# Designing a minibinder for an immunity protein 30 domain

An acidic surface is a demanding place to bind. Its carboxylates are well solvated, so a binder that displaces their water must offer other polar partners while also fitting the nonpolar side chains between them. The site on this target, an immunity protein 30 domain-containing protein from Leptolyngbyaceae, posed that problem. All structures and binding effects described here came from computation, not measurement.

Target sequence: MSSDSLIDLLEANRLMRSTDEVACFEQTLEQLAQYPDAADLPRLHLIFDDACEHPEVMFSLVHFLESFDVQQQVEAFVQVMPKMVNRAAEWTAILHSRMMNDEIARSVFEERSRFVKIPTAISIK

Starting 81-residue minibinder: MREEARREAIRRLLRLIYDILRPRRPPRDPRAELERYWDMQPRVVRRYLPGMSEEEIEELVEFAIDYFLENYLEEYERALR

Predicted starting complex, target first:
Amino acid sequence: MSSDSLIDLLEANRLMRSTDEVACFEQTLEQLAQYPDAADLPRLHLIFDDACEHPEVMFSLVHFLESFDVQQQVEAFVQVMPKMVNRAAEWTAILHSRMMNDEIARSVFEERSRFVKIPTAISIK
Amino acid sequence: MREEARREAIRRLLRLIYDILRPRRPPRDPRAELERYWDMQPRVVRRYLPGMSEEEIEELVEFAIDYFLENYLEEYERALR
């Protein structure tokens, strides 16, 4: 199954309103983790949704993103964070806070966000 | 029924606490890290028990944090090495 098809499955099941959606989300993440592809990072960030009913399961996506090279994951976050806040402002704040708590990731974020407007939802800390 | 829902919420909170404390870099003060997280994002936890008051949510989260630190902290710290 292509990574685009797997990411479509994450999207379809992101709200986790049933045990079937939870299982599908977890299994799909496991499959993506077998062949991680940094080109997927922008789309993966856009899967977060504050309406998700199982944040403890959604946190697996946070850890998957953080397993990528720090420059690639932070570049993707900076690229898509203005779009992420449309439905995932709380998750965007979590990712940002975790980056600011890591000296290397913080440095990359500050360099890569120099010319990007940071959404108000995450700039008040 | 209420007790069953409460046990499930605690189980989910304990998993979430473990996930929060698994950072890019291990926190020096796990309690402070957990407290900072709840200050930033209390609304995510409300999904576990719709209809809980703010006070009930705070009590449940505090219980889960205390329980985790008392019972799992040593295993957590060992796993971080």
């Amino acid at each position: 199954m292509s990574s685009d098809s797997l990411i479509d499955l994450l999207e379809a099941n992101r709200l986790m309103r049933s045990t079937d959606e939870v299982a599908c989300f977890e299994q799909t993440l496991e499959q993506l983790a077998q062949y991680p592809d940094a080109a997927d990072l922008p789309r993966l960030h856009l899967i977060f949704d504050d309406a998700c009913e199982h944040p403890e399961v959604m946190f697996s996506l946070v850890h998957f993103l953080e397993s990528f090279d720090v420059q690639q994951q932070v570049e993707a976050f900076v690229q898509v964070m203005p779009k992420m806040v449309n439905r995932a402002a709380e998750w965007t704040a979590i990712l940002h806070s975790r980056m600011m708590n890591d000296e290397i990731a913080r440095s990359v974020f500050e360099e890569r966000s120099r010319f990007v407007k940071i959404p108000t939802a995450i700039s008040i800390k | 029924m209420r007790e069953e829902a409460r046990r499930e919420a605690i189980r989910r909170l304990l998993r979430l606490i473990y996930d929060i404390l698994r950072p890019r870099r291990p926190p020096r003060d796990p309690r402070a890290e957990l407290e900072r997280y709840w200050d930033m994002q209390p609304r995510v936890v409300r999904r576990y028990l719709p209809g809980m008051s703010e006070e009930e949510i705070e009590e449940l989260v505090e219980f889960a944090i205390d329980y985790f630190l008392e019972n799992y902290l040593e295993e957590y710290e060992r796993a971080l090495r």

In each round, a script made replacements in the parent sequence, meaning the best binder so far, and the variant was compared with that parent. Replacements came in groups, so explanations involving any single one are inferences.

## Round 1: D19E+I20F+R24P+R25M

Binder D19 and I20 lay against target F59, R24 formed a salt bridge with target E66, and R25 made only glancing contact. Predicted binding was essentially unchanged, and the parent sequence stayed. P24 lost the salt bridge, while M25 spread across target E66, R98, M99, D102 and A105, possibly compensating.

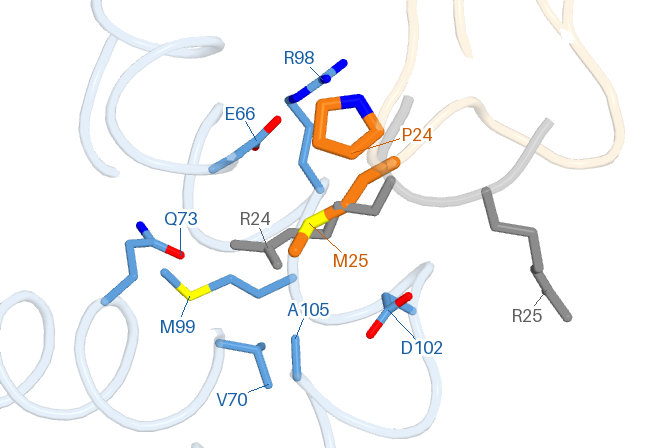
R24P+R25M near target E66, R98 and D102, with old side chains gray, new ones orange and target residues blue. Throughout, dashed lines are the polar contacts of just the one model drawn; some don't hold up in repeat predictions, and the text doesn't count them.

## Round 2: R12M+R15L+E33R+R47Y

Binder R12 and R15 paired with target E56 and E26, respectively. E33 grazed target N101, and R47 hydrogen-bonded to the backbone of target D50. The set was computed to be unfavorable and was dropped. The variant could not be placed reliably, so lost charge pairing is only a possible explanation.

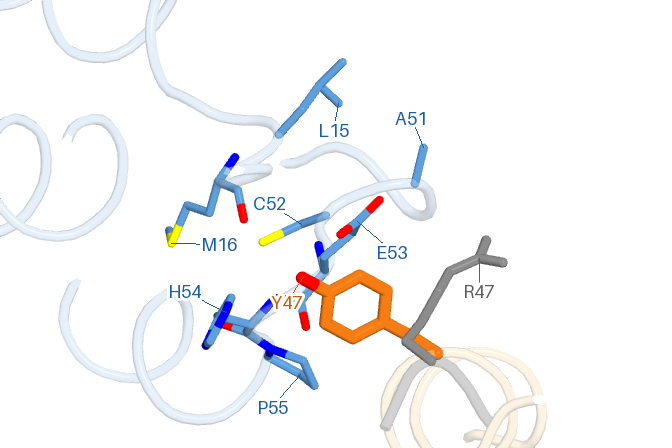
R47Y near target E53, H54 and P55, with the variant overlaid on the parent's pose.

## Round 3: R22I+E33K

Binder R22 rested on target H63 and hydrogen-bonded through its backbone to target R98, while E33 hardly reached the target. A predicted loss left the parent sequence in place. The modelled binding position was too uncertain for contacts to explain why.

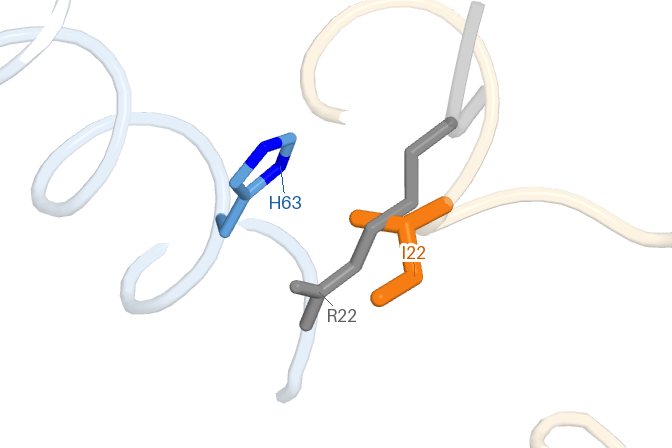
R22I beside target H63.

## Round 4: D19G+R25S

Binder D19 contacted target F59 and H63, and R25 skimmed target N101 and E103. The pair gave a large predicted gain and entered the parent sequence.

G19 kept a backbone hydrogen bond to target H63, and S25 formed a hydrogen bond with target D102. Binder R24 exchanged its salt bridge for hydrogen bonds to the backbone of target E66 and F68. Removing a carboxylate from beside a phenyl ring may have reduced the cost of shedding water, and the short serine may have helped the loop settle.

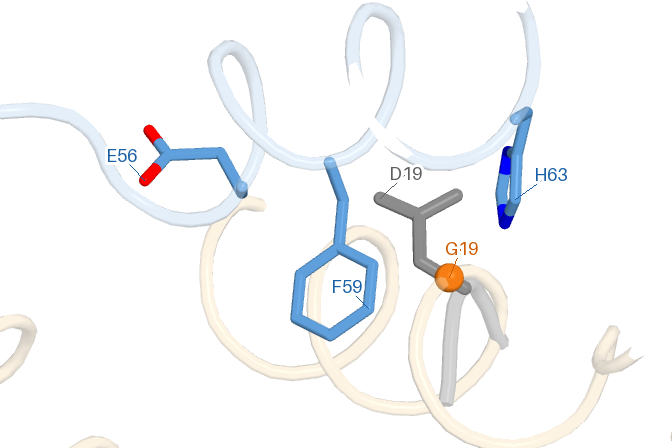
D19G beside target E56, F59 and H63.

## Round 5: R22P+M52A

Binder R22 still engaged target H63 and R98, whereas M52 had no lasting contact. These replacements were predicted to weaken binding greatly and were discarded. P22 lost the backbone bond to target R98, and binder R24 let go of target V70 and Q73. Proline's restricted backbone may have distorted the loop.

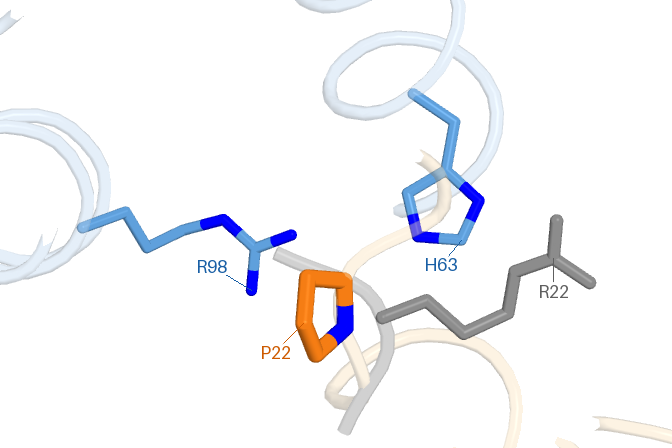
R22P beside target H63 and R98.

## Round 6: R12S+G19H+R24W+S25R

Binder R12 paired with target E56, G19 bonded to target H63, R24 to target E66, F68 and Q73, and S25 to target D102. The result was a large predicted loss, and the parent sequence stood. The binder shifted, and although H19 engaged target F59 and H63, the other new residues lost their predecessors' polar bonds, probably a poor trade.

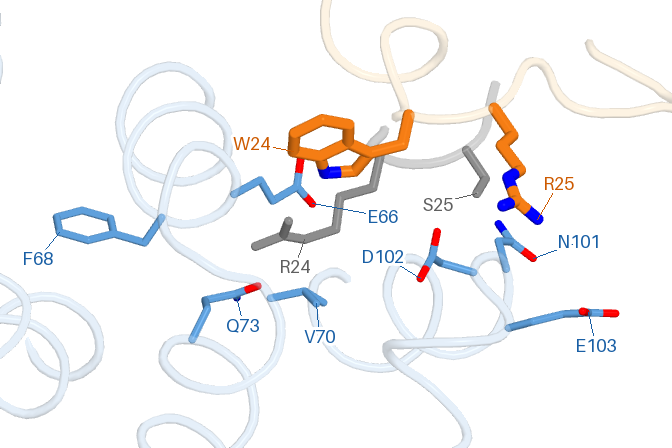
R24W+S25R near target E66, F68, Q73 and D102.

## Round 7: R22A+R43K

Binder R22 leaned on target H63, and R43 formed a salt bridge with target E90. Computed to be unfavorable, the pair was not kept. A22 retained only its backbone bond to target R98, K43 found no stable partner, and binder R24 lost its bond to target F68. These losses may have added up.

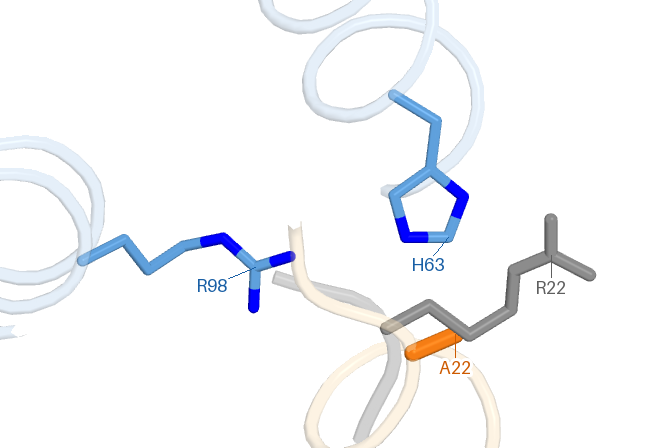
R22A beside target H63 and R98.

## Round 8: R12Y+R24E

Binder R12 paired with target E56, while R24 bonded to target E66, F68 and Q73. Binding was predicted to weaken sharply, so the variant was dropped. Y12 lay on target P55 and E56 without a salt bridge, and E24 disengaged. Its carboxylate could not donate arginine's hydrogen bonds and was probably repelled by target E66 and D102.

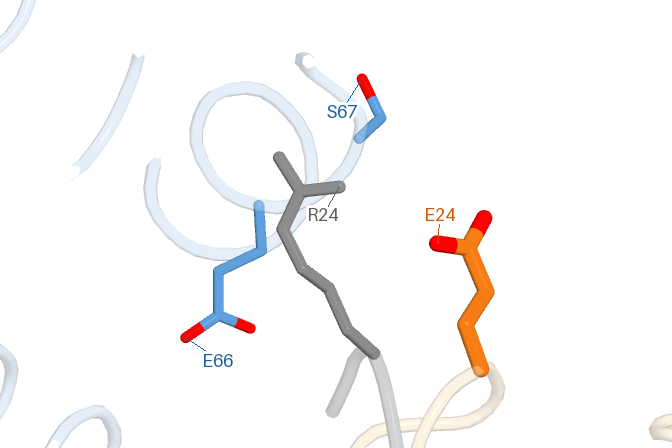
R24E near target E66 and S67, with the parent overlaid on the variant's pose.

## Round 9: L16Y+R43Y

Binder L16 sat against target P55, E56 and F59, and R43 paired with target E90. The computed effect was about neutral, and the parent sequence remained. Y16 kept leucine's partners, while Y43 had none that persisted. New contacts from binder G19 to target R98 and binder M40 to target A93 may have offset the missing salt bridge.

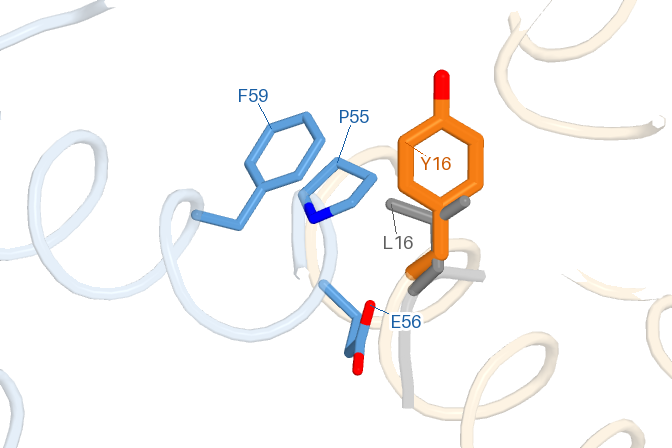
L16Y beside target P55, E56 and F59.

## Round 10: R2S+G19N+S25R+E58D

Binder G19 bonded to target H63 and S25 to target D102, while binder R2 and E58 lacked consistent contacts. This set brought a predicted loss and was abandoned. N19 added a bond to the backbone of target E56, but R25 disengaged and binder R24 lost its bond to target E66. The looser loop may have outweighed the new contact.

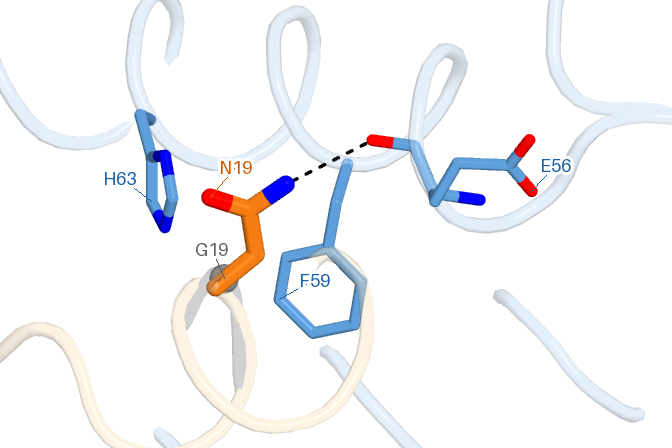
G19N beside target E56, F59 and H63.

## Round 11: Y18A+R22S

Binder Y18 had no regular partner on the target, and R22 contacted target H63 and R98. Together the replacements were predicted to strengthen binding, and both joined the parent sequence. A18 brushed target H63, and S22 preserved the backbone bond to target R98, which binder G19 and P23 now also engaged. Smaller side chains may have let this segment seat more closely.

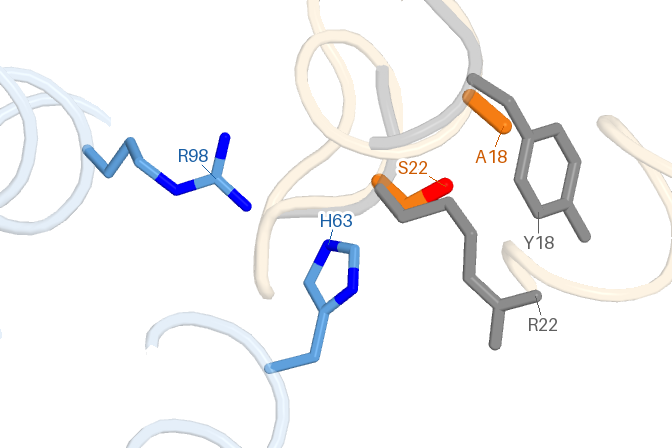
Y18A+R22S near target H63 and R98.

## Round 12: R43E+R81Q

Binder R43 paired with target E90, while the terminal R81 made no sustained contact. The variant was computed to be strongly unfavorable and was set aside. E43 scarcely reached target E90, and binder M40 left target P55 and W91. Because the salt bridge had been dispensable in round 9, repulsion between glutamates seems a likelier cause than its loss alone.

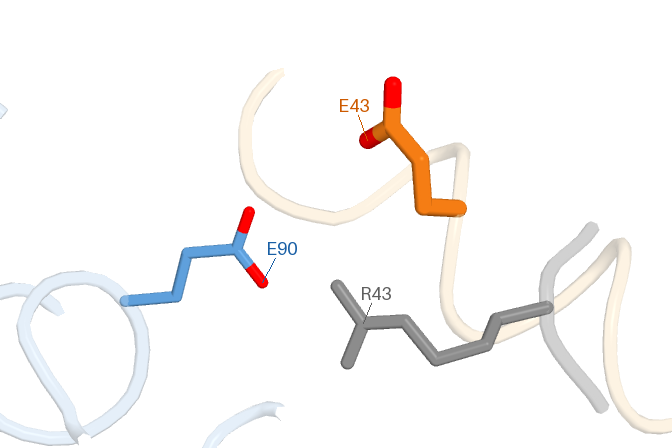
R43E beside target E90, with the parent overlaid on the variant's pose.

## Round 13: R15F+I20Y

Binder R15 made a salt bridge to target E26 and hydrogen bonds to target E56 and S60, while I20 rested on target F59. A large predicted loss followed, and neither replacement was kept. Y20 preserved isoleucine's contacts, but F15 merely lay against target E56. Losing the polar network without compensation was the likely cost.

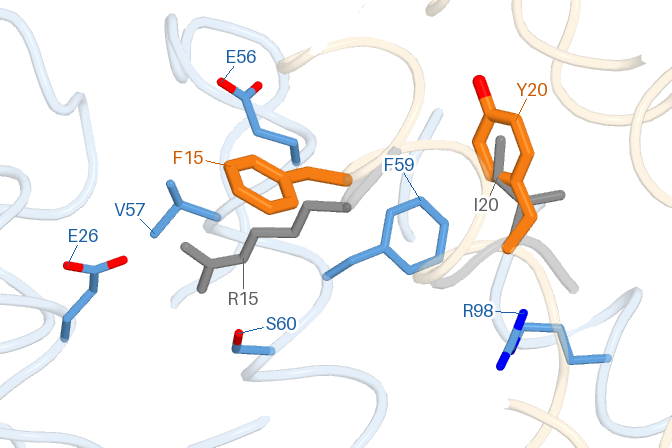
R15F+I20Y near target E26, E56, F59, S60 and R98.

## Round 14: P23G+R36P+P42A+A79R

Binder P23 touched target R98, and R36 hydrogen-bonded to target S97. Neither P42 nor A79 held the target. The combination was computed to be favorable and became the parent sequence.

G23 only grazed target E66 and R98, and the other new residues made no lasting contacts. Binder Y37 reached target F59, but contacts elsewhere disappeared, so the interface did not clearly explain the gain. An effect on backbone shape is possible, since alanine generally suits a helix better than proline.

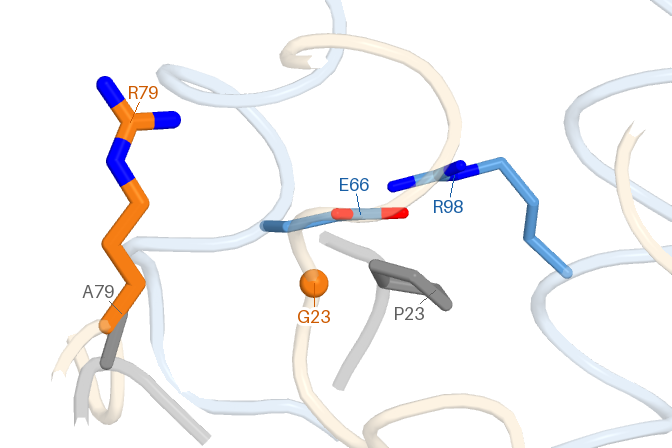
P23G+A79R, shown with target E66 and R98.

## Round 15: R15N+G19Y

Binder R15 held target E26, E56 and S60, and G19 bonded to target H63. Predicted binding hardly moved, leaving the parent sequence as it was. N15 disengaged, but Y19 covered target F59, S60 and H63, and binder R12 switched its salt bridge from target E56 to E26. Those contacts may have substituted for the missing arginine.

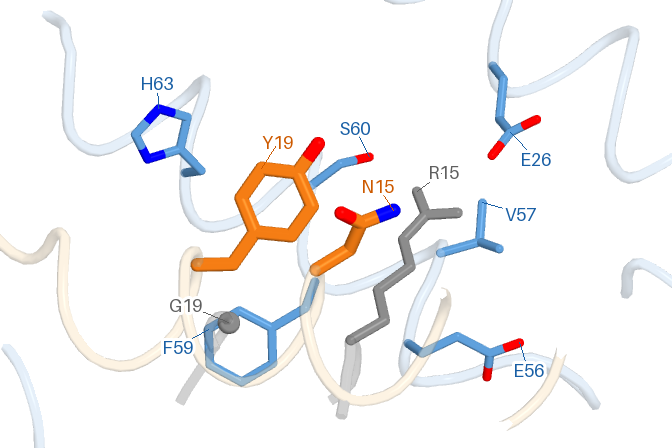
R15N+G19Y near target E26, E56, F59, S60 and H63.

## Round 16: R12N+I20M+R24N+R43H

Binder R12, R24 and R43 engaged target E56, E66 and E90, respectively, and I20 lay on target F59. The set was predicted to weaken binding substantially and was dropped. M20 kept its position's contacts and H43 moved to target E53 and P55, but both asparagines made only faint contact. Stripping several positive charges from opposite an acidic surface was probably costly.

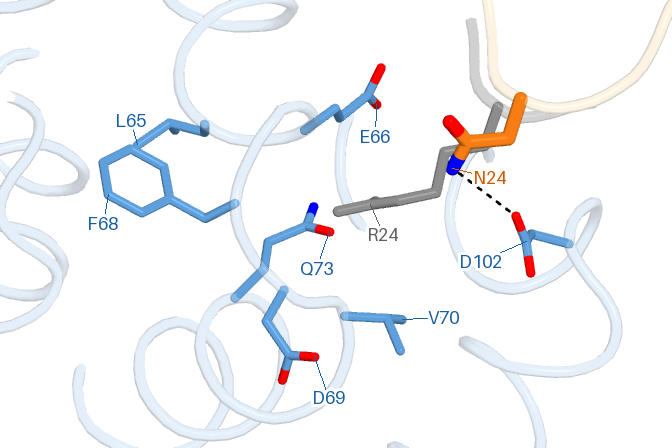
R24N near target E66, F68, Q73 and D102.

## Round 17: R12N+R15I+S25I+Y37W

Binder R12 and R15 paired with target E56 and E26, S25 bonded to target D102, and Y37 contacted target F59 and I94. The predicted loss was large, so the parent sequence stayed. N12 and I15 touched target E56 without salt bridges, I25 lost serine's hydrogen bond, and W37 kept only target I94. Leaving the target's carboxylates without partners probably contributed.

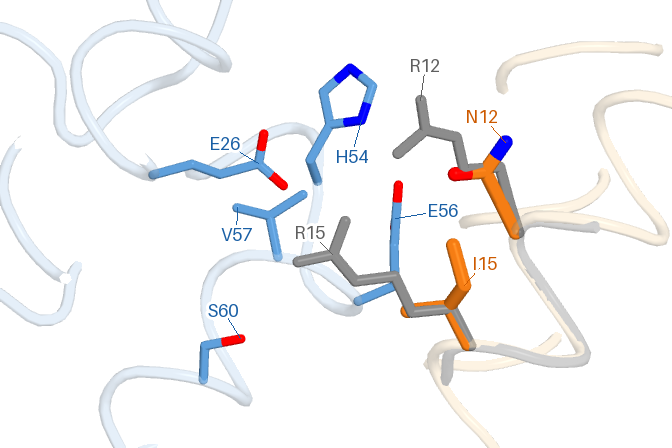
R12N+R15I near target E26, E56 and S60.

## Round 18: R12K+R24P

Binder R12 paired with target E56, and R24 hydrogen-bonded to target E66, F68 and Q73. No appreciable change in binding was predicted, and the pair was not adopted. K12 and P24 still touched target E56 and E66, respectively, but without those polar bonds. The contacts did not explain this tolerance, although lysine preserved a positive charge and P24 had also been tolerated in round 1.

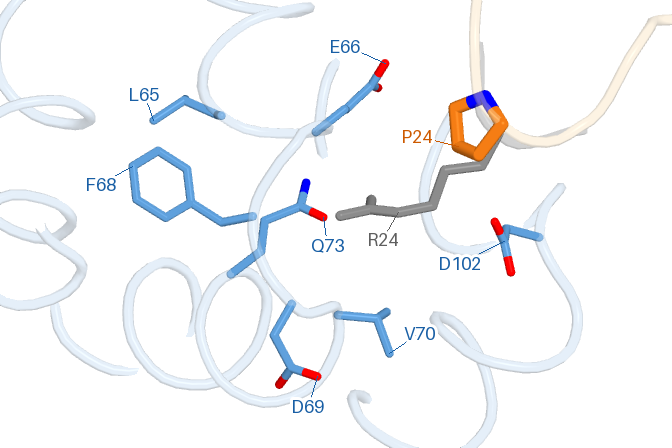
R24P near target E66, F68, V70 and Q73.

## The resulting design

The best design came from round 14 and carried Y18A+D19G+R22S+P23G+R25S+R36P+P42A+A79R. It showed a large predicted gain over the start, and its interface was modelled with confidence.

Final sequence: MREEARREAIRRLLRLIAGILSGRSPPRDPRAELEPYWDMQARVVRRYLPGMSEEEIEELVEFAIDYFLENYLEEYERRLR

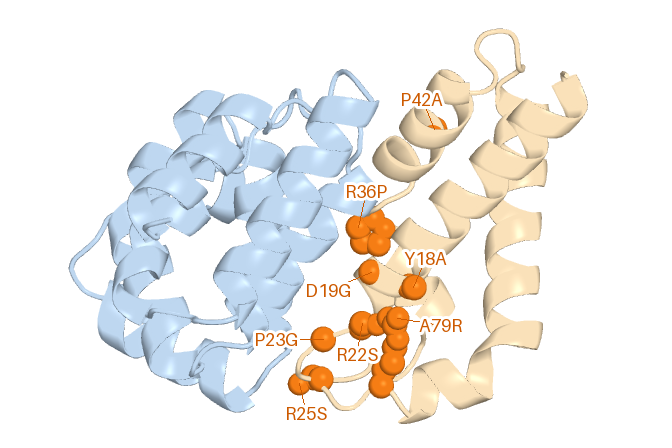
The final complex, with the target pale blue, the binder pale orange and side chains that differ from the start as orange spheres.

## What the predictions favor

The predictions favored positive side chains facing the target's acids: binder R12 at target E56, R15 at target E26, R24 near target E66, and R43 at target E90. Each could be replaced in some neutral combination, but every set removing both R12 and R15 fared worse.

Nonpolar contact came from binder L16, I20 and Y37 around target F59, and from binder M40 and V44 on target P55. Aromatic replacements at binder positions 16 and 20 brought no predicted advantage in the sets tried.

Where the binder's first helix ran into its loop, the favored combinations used small residues. G19 and S22 offered backbone hydrogen bonds to target H63 and R98, and S25 bonded to target D102. Small size was not an absolute requirement, since Y19 was tolerated alongside N15.

The predictions argued against glutamate at binder positions 24 and 43, proline at 22, a return to arginine at 25, and hydrophobic residues at 15, though each was tested only alongside other replacements.